The surface covered by this binder lies on an HNH endonuclease. It combines a long helical stretch, studded with tyrosines, lysines and arginines, with a neighboring patch of loops rich in polar side chains.

The target's sequence: MNEDIRNDRVKYCKYCEKSKPLDEFPSTYQKKKDGTVSRSNRCKTCTTEYARAYKEKYYQNNKAEVIARGKRRREADVEKAREYQRDYYRRNKDKIKEQYKKYSSSDKGMEARRKATKKYKDSEEGKKKERARNALNKAIRDGKLEKPTTCSICMSEGQIEGHHEDYDKPLEVIWVCKTCHENIHHFNEGHESI

The starting design, an 85-residue minibinder: DDDDDNDKLQEKLIEFFIRLIFKIGDFIADEEADPNGDPEIIAEARELLKAVKKADNKFLDTGNFVQASKDALELLQEFFDIIDR

Co-folded model of the target and the binder:
Amino acid sequence: MNEDIRNDRVKYCKYCEKSKPLDEFPSTYQKKKDGTVSRSNRCKTCTTEYARAYKEKYYQNNKAEVIARGKRRREADVEKAREYQRDYYRRNKDKIKEQYKKYSSSDKGMEARRKATKKYKDSEEGKKKERARNALNKAIRDGKLEKPTTCSICMSEGQIEGHHEDYDKPLEVIWVCKTCHENIHHFNEGHESI
Amino acid sequence: DDDDDNDKLQEKLIEFFIRLIFKIGDFIADEEADPNGDPEIIAEARELLKAVKKADNKFLDTGNFVQASKDALELLQEFFDIIDR
């Protein structure tokens, strides 16, 4: 007798209440006392459904921790990216400063800077930035804002400057040291293609 | 009867693989969030997670309780070995 004949035998699955071919029932690969192979009363389809239902129940019972774990992972990924940028600047800062010094001290660089500075100061955008800086300085003098002593990027103590991301919100700044402030400007200029 | 005992063993094995998958995932997430986390340990845990998922799928596909029980014990020991480092 070959295995094809045995596949025609049926077994009742008490979980879906259907009779199915014997090979639809998981085997333990162990023999019973009568020589037949021991099998589950749950067919493979119902077994898969049991696994799905248990996984869903487990998730629901633990979802606060699963959600918190996902949040911690996303926050760590953001911090790793920020740390990479800080390390990149530290490793390359002498090279970056040398390249900038060379251009900015050339006759061409000095003239371009003078023209750009004058054009920018006269522009509507330049006037908005000057007003935002003046508003920030006034708020600090008047005690409405306290300037911290620690850079929010590198955590160095020292002279701290306010970096504006939105000049329409002049009191909303990122507090940074001069080095990190220069790094932000170099990154935003698009000349940092390393 | 004997077949009902198989259903209970089946349930325990299914539940074990699911719980182990989640526990390894928790371990990886915690190690990745640690600024001092060891990338080599993270990589080993990720390979272990793949092995556990493979053993889980093999059990659901084959129904082989003996092999699944051996896989479960071996994979659990590997997880403890990673944690203890």

Every structure and every effect on binding described here was computed, not measured.

The binder's first helix made most of the starting interface. Its acidic N-terminal end met the target's loops, its middle lay along target Y50, A51, Y54 and Y58, and its far end reached target R69 and R73. Binder residues 64 to 66, at the entrance to the third helix, formed a second foothold around target T28 and Y29. Each candidate was made from the best design so far and compared with it.

The first candidate carried I14V, in the middle of the first helix, where the isoleucine rested against target Y50 and A51. It outperformed the starting design in silico. Valine kept both neighbors with one carbon fewer, while binder N6 shifted from target T28 toward R39 and S40. The smaller side chain may have let the helix settle more comfortably against the target. I14V was carried forward.

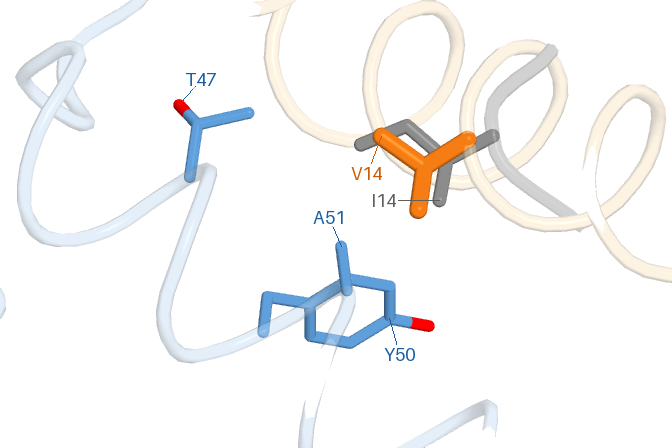
I14V beside target T47, Y50 and A51, with the old side chain in gray, the new one in orange and target residues in blue. Only one of the repeated predictions is pictured each time, with dashes for its possible hydrogen bonds; some don't hold up in repeat predictions, and the text doesn't count them.

D1N removed the side-chain charge from the binder's first residue, which had no lasting contact with the target. The calculation was indifferent to it. Asparagine found no partner either, as might be expected at a loose chain end, and the substitution was not kept.

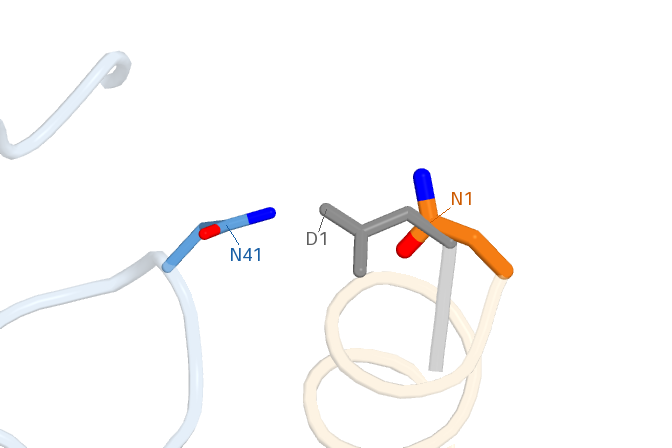
D1N at the binder's N-terminus, shown with target N41.

Q10E altered a well-connected residue of the first helix. The glutamine lay against target R42 and T47, hydrogen bonding to both side chains and to the backbone of R42. This candidate was strongly disfavored by the calculation, and no reliable bound arrangement emerged. Glutamate might look like a natural partner for arginine, but it lacks the amide NH2 with which glutamine donates hydrogen bonds. The site probably depends on that donor and may bury a charge poorly. Q10 stayed.

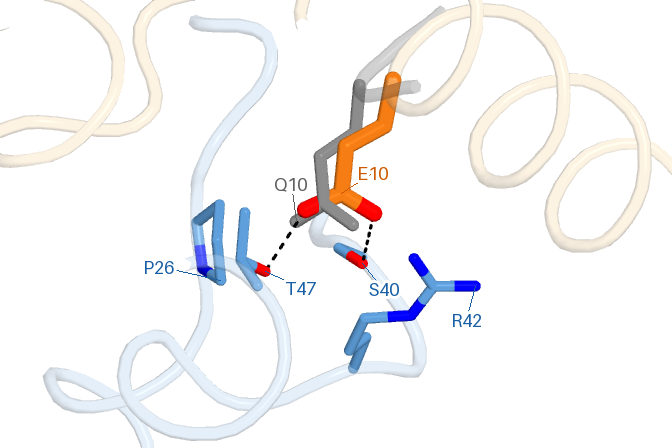
Q10E among target P26, S40, R42 and T47.

E15R reversed a charge farther along the helix, where the glutamate hydrogen bonded to target Y50 and leaned on Y54. In silico, the result was a draw. Arginine reproduced both interactions, suggesting that the sign of the charge matters little here. The best design so far was unchanged.

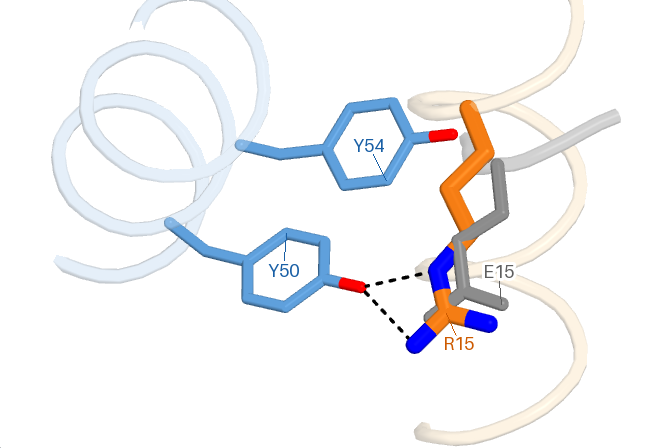
E15R alongside target Y50 and Y54.

At the start of the third helix, F65L replaced a phenylalanine that sat against target P26, S27 and T28 and made a backbone-to-backbone hydrogen bond with S27. The calculation favored the new candidate. Leucine preserved all of this, and the adjacent binder V66 gained contact with target T28. A smaller, more flexible hydrophobic side chain may fit this loop better than a rigid ring. F65L joined I14V in the best design so far.

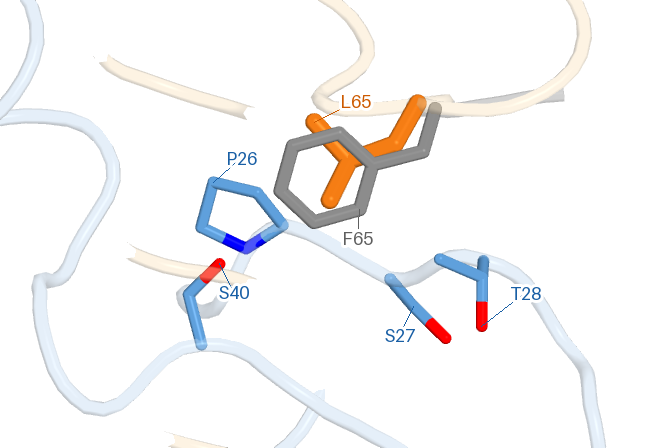
F65L with target P26, S27, T28 and S40.

D3L put a hydrophobic residue near the start of the first helix. The aspartate had formed salt bridges with target K11 and K32, besides touching R39 and hydrogen bonding to its backbone. The candidate underperformed by a wide margin in silico and was dropped. Leucine ended up by target N41 instead, while binder D4 lost its hydrogen bond to that residue and binder N6 left target R39 and S40. The charge pairing with the lysines probably holds this whole end of the helix in place.

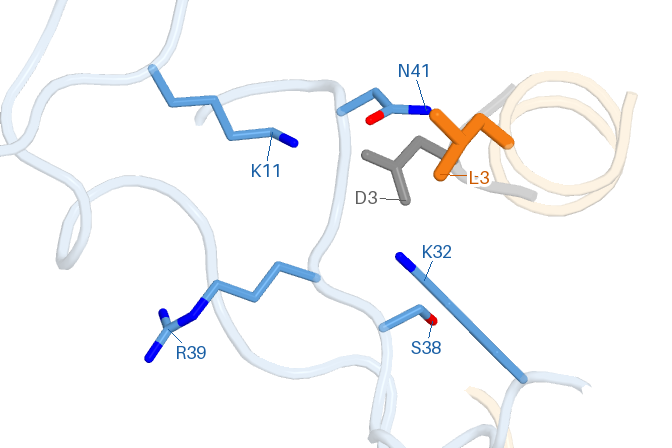
D3L with target K11, K32, S38, R39 and N41.

E15M returned to the glutamate that met target Y50 and Y54. It was neither favored nor disfavored, and was not adopted. Methionine gave up the hydrogen bond to Y50 but still lay against Y54. Since acidic, basic and nonpolar residues all fared alike, a long side chain that reaches the Y54 ring may be enough.

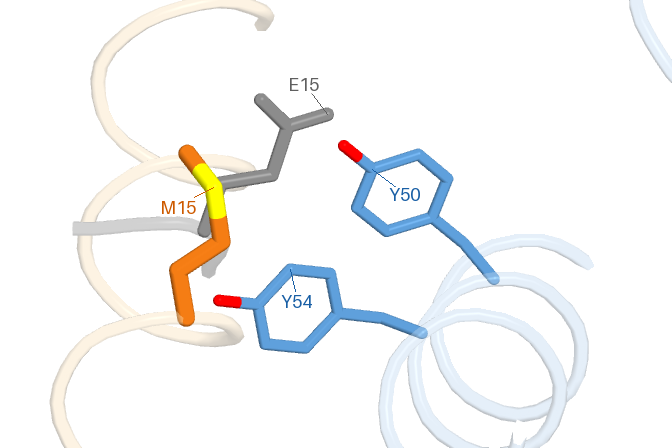
E15M next to target Y50 and Y54.

R19L+L65Y changed two separate parts of the interface. Binder R19 had hydrogen bonded to target Y54 and rested on Y58, while binder L65 occupied the site at target P26, S27 and T28. Together the substitutions underperformed the best design so far in silico, and neither was kept. L19 retained Y58 but could not make the hydrogen bond. Y65 kept leucine's contacts, yet binder V66 lost target T28, echoing the earlier arrangement with phenylalanine. Either the missing hydrogen bond or the return of a ring could be responsible.

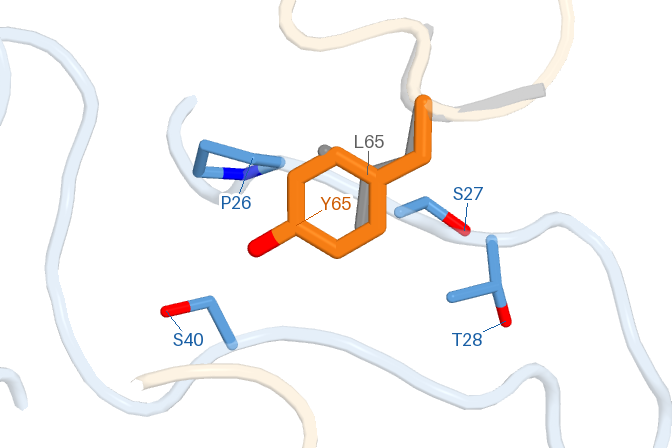
The L65Y substitution with target P26, S27, T28 and S40.

E11H replaced a first-helix glutamate that touched target R42 and Y50 and formed a salt bridge with the arginine. The computed outcome was essentially unchanged, so E11 remained. Histidine stayed against both residues without the salt bridge, and binder N6 picked up hydrogen bonds to the target's loops. The bridge may contribute little, or those gains may have offset its loss.

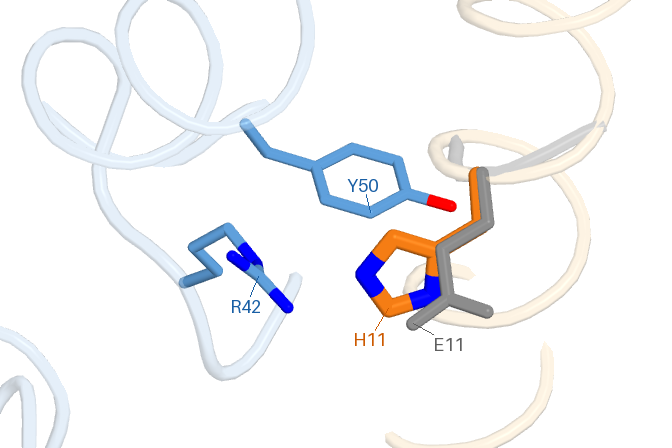
E11H beside target R42 and Y50.

G63Y+N64L rebuilt the loop leading into the third helix. The glycine had made a backbone hydrogen bond with target S27, and the asparagine had lain against target Y29. The calculation disfavored this pair, and it was set aside. Y63 reached target P26, K44, T47 and T48, but L64 only grazed Y29. Backbone hydrogen bonds also disappeared, from binder residues 63 and 65 to target S27 and from binder D61 and T62 to target K44. Glycine allows backbone shapes that other residues resist, so the loop may have been distorted, although the two substitutions cannot be judged separately.

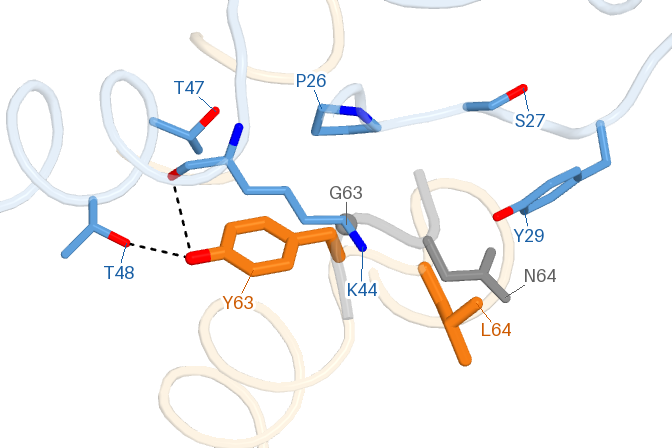
G63Y+N64L with target P26, S27, Y29, K44, T47 and T48.

N6T+A29P touched both ends of the first helix. Binder N6 had hydrogen bonded to target S38 while nestling against R39 and S40, and binder A29 had contacted target R69. This candidate underperformed in silico and went no further. The binder shifted, leaving T6 with only glancing contacts and P29 with no regular partner, and binder D3 lost its salt bridges to target K11 and K32. Threonine may be a poor substitute for the asparagine amide, and proline tends to disrupt helices, so both are plausible causes.

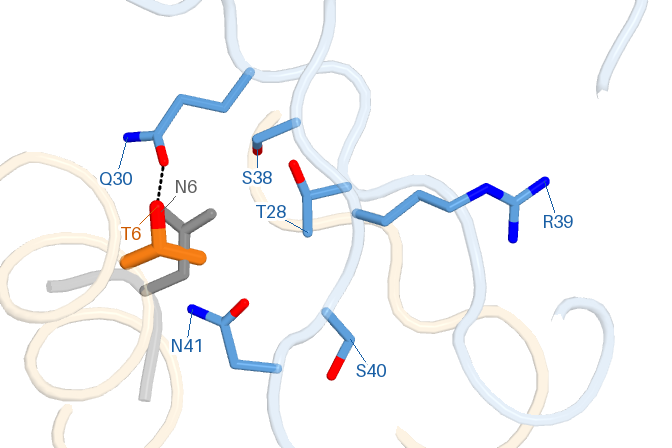
The N6T substitution with target T28, Q30, S38, R39, S40 and N41.

N6H changed only the asparagine tucked against target S38, R39 and S40. It was heavily disfavored, and the calculation could not place the binder with any certainty. That leaves no new contacts to inspect, but together with the threonine candidate it suggests that this loop is particular about side-chain shape and hydrogen bond geometry. N6 was retained.

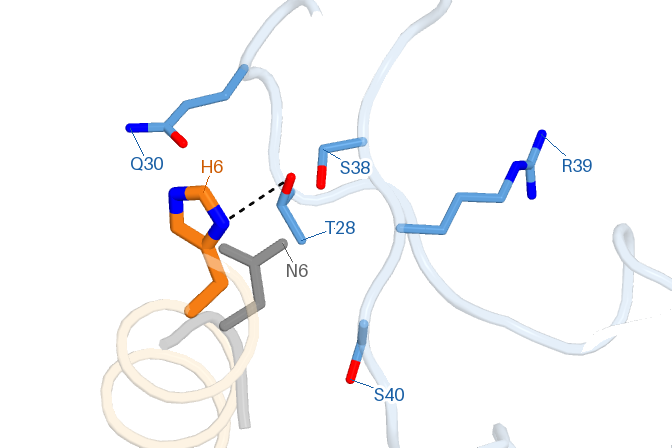
N6H with target T28, Q30, S38, R39 and S40.

V14I+N64D restored the original isoleucine in place of the valine beside target Y50 and A51, and put a charge on the loop residue touching target Y29. In silico it underperformed severely, and it was discarded. Both new side chains kept the same neighbors, but binder D3 lost target K32 and binder N6 withdrew from target R39 and S40. The change at N6 mirrors what happened with I14V, consistent with position 14 influencing how the helix sits. N64D may have added to the penalty, and the local contacts do not explain its size.

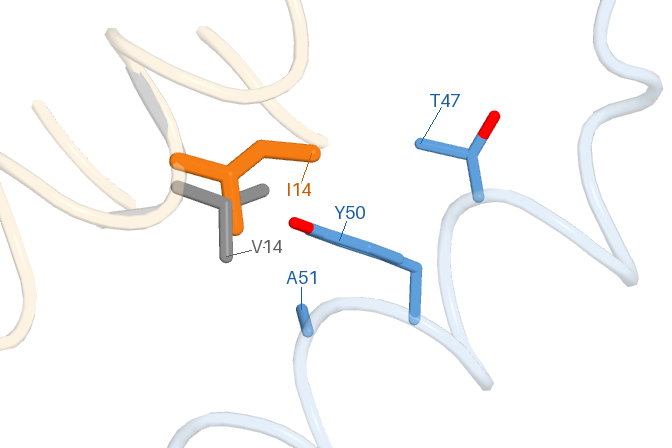
The V14I substitution beside target T47, Y50 and A51.

D4Q lengthened and neutralized an aspartate in the first helix that hydrogen bonded to target N41. The calculation came out strongly against it, so D4 stayed. Glutamine found no stable partner, the binder moved, and binder D3 again lost target K11 and K32. The short acidic side chain probably helps position its neighbors on this positively charged patch.

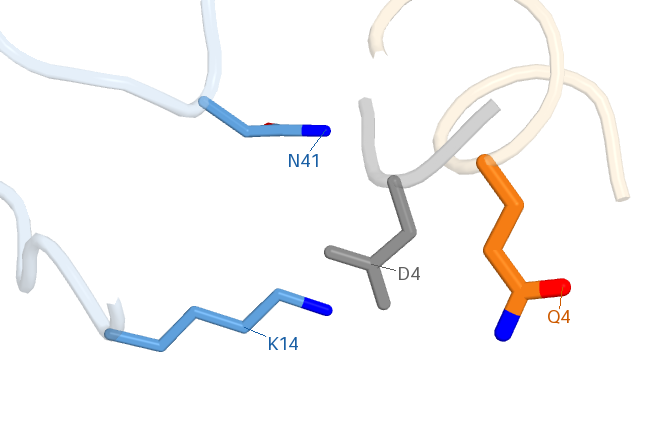
D4Q shown with target K14 and N41.

Q10L made a nonpolar residue of the glutamine that hydrogen bonded to target R42 and T47. This candidate greatly underperformed in silico and was not kept. The binder adopted a different placement, with leucine against target Y50 and A51. Neither leucine nor glutamate can donate a side-chain hydrogen bond as glutamine does, which supports the idea that its amide sets the register of the helix.

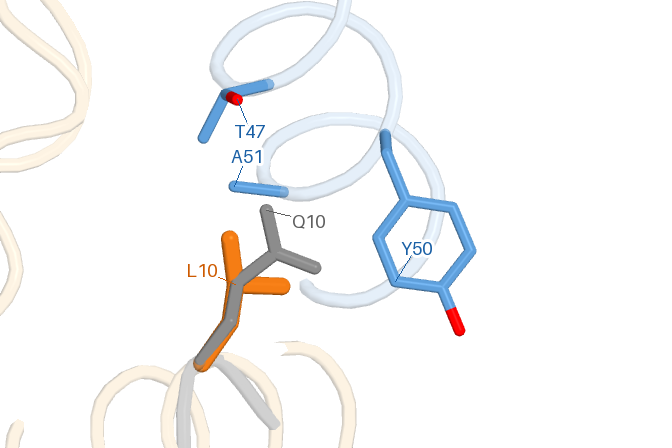
Q10L with target T47, Y50 and A51.

D26N+A33V modified the far end of the first helix. Binder D26 had formed a salt bridge with target R69 but also sat close to the like charge of target E65, while binder A33 only brushed target A76. The calculation favored the pair, and both were carried forward. N26 held on to R69 through a hydrogen bond without the unfavorable charge pairing, and V33 made fuller contact with target R73 and A76. Relief of repulsion and added nonpolar contact could each have helped, since neither substitution was tried alone.

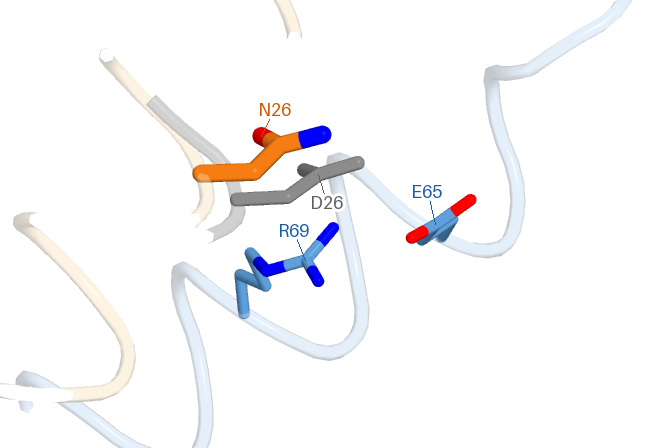
The D26N substitution with target E65 and R69.

The best design overall was therefore I14V+D26N+A33V+F65L. It far outperformed the starting design in silico, and its interface was predicted with confidence.

Its sequence: DDDDDNDKLQEKLVEFFIRLIFKIGNFIADEEVDPNGDPEIIAEARELLKAVKKADNKFLDTGNLVQASKDALELLQEFFDIIDR

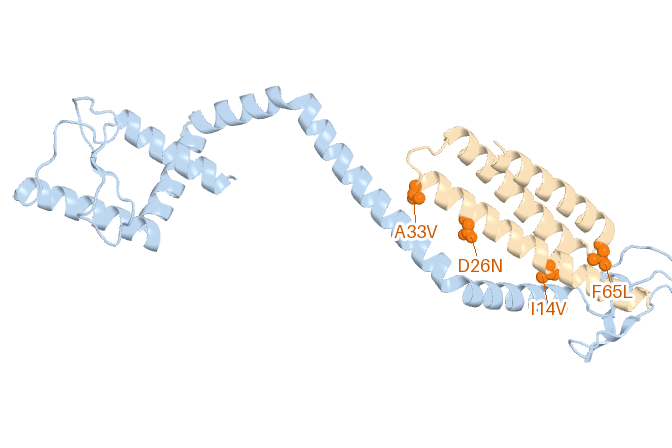
The final complex, with the target in pale blue, the binder in pale orange and the side chains that differ from the start as orange spheres.

For this target, the predictions favor a long helix held at its N-terminal end by precise polar contacts. That means aspartates at binder positions 3 and 4 for target K11, K32 and N41, asparagine at 6 for the S38 to S40 loop, and glutamine at 10 for R42 and T47. Every candidate that altered one of these was disfavored, whereas binder positions 1, 11 and 15 tolerated the changes tried.

Along the target's helix, the predictions favor a compact valine at binder position 14 against Y50 and A51. Binder I18, R19 and F22 covered the stretch around target Y54 and Y58, though none was tested alone. Farther on, the favored combination was a neutral amide at 26, between target E65 and R69, with valine at 33, while binder D30 and E32 paired with the nearby target arginines. At the second foothold, the predictions prefer leucine to an aromatic ring at 65, with binder G63 and N64 left intact. They argue against adding bulk at the expense of backbone hydrogen bonds, and against assuming that every target arginine is best met by an acid.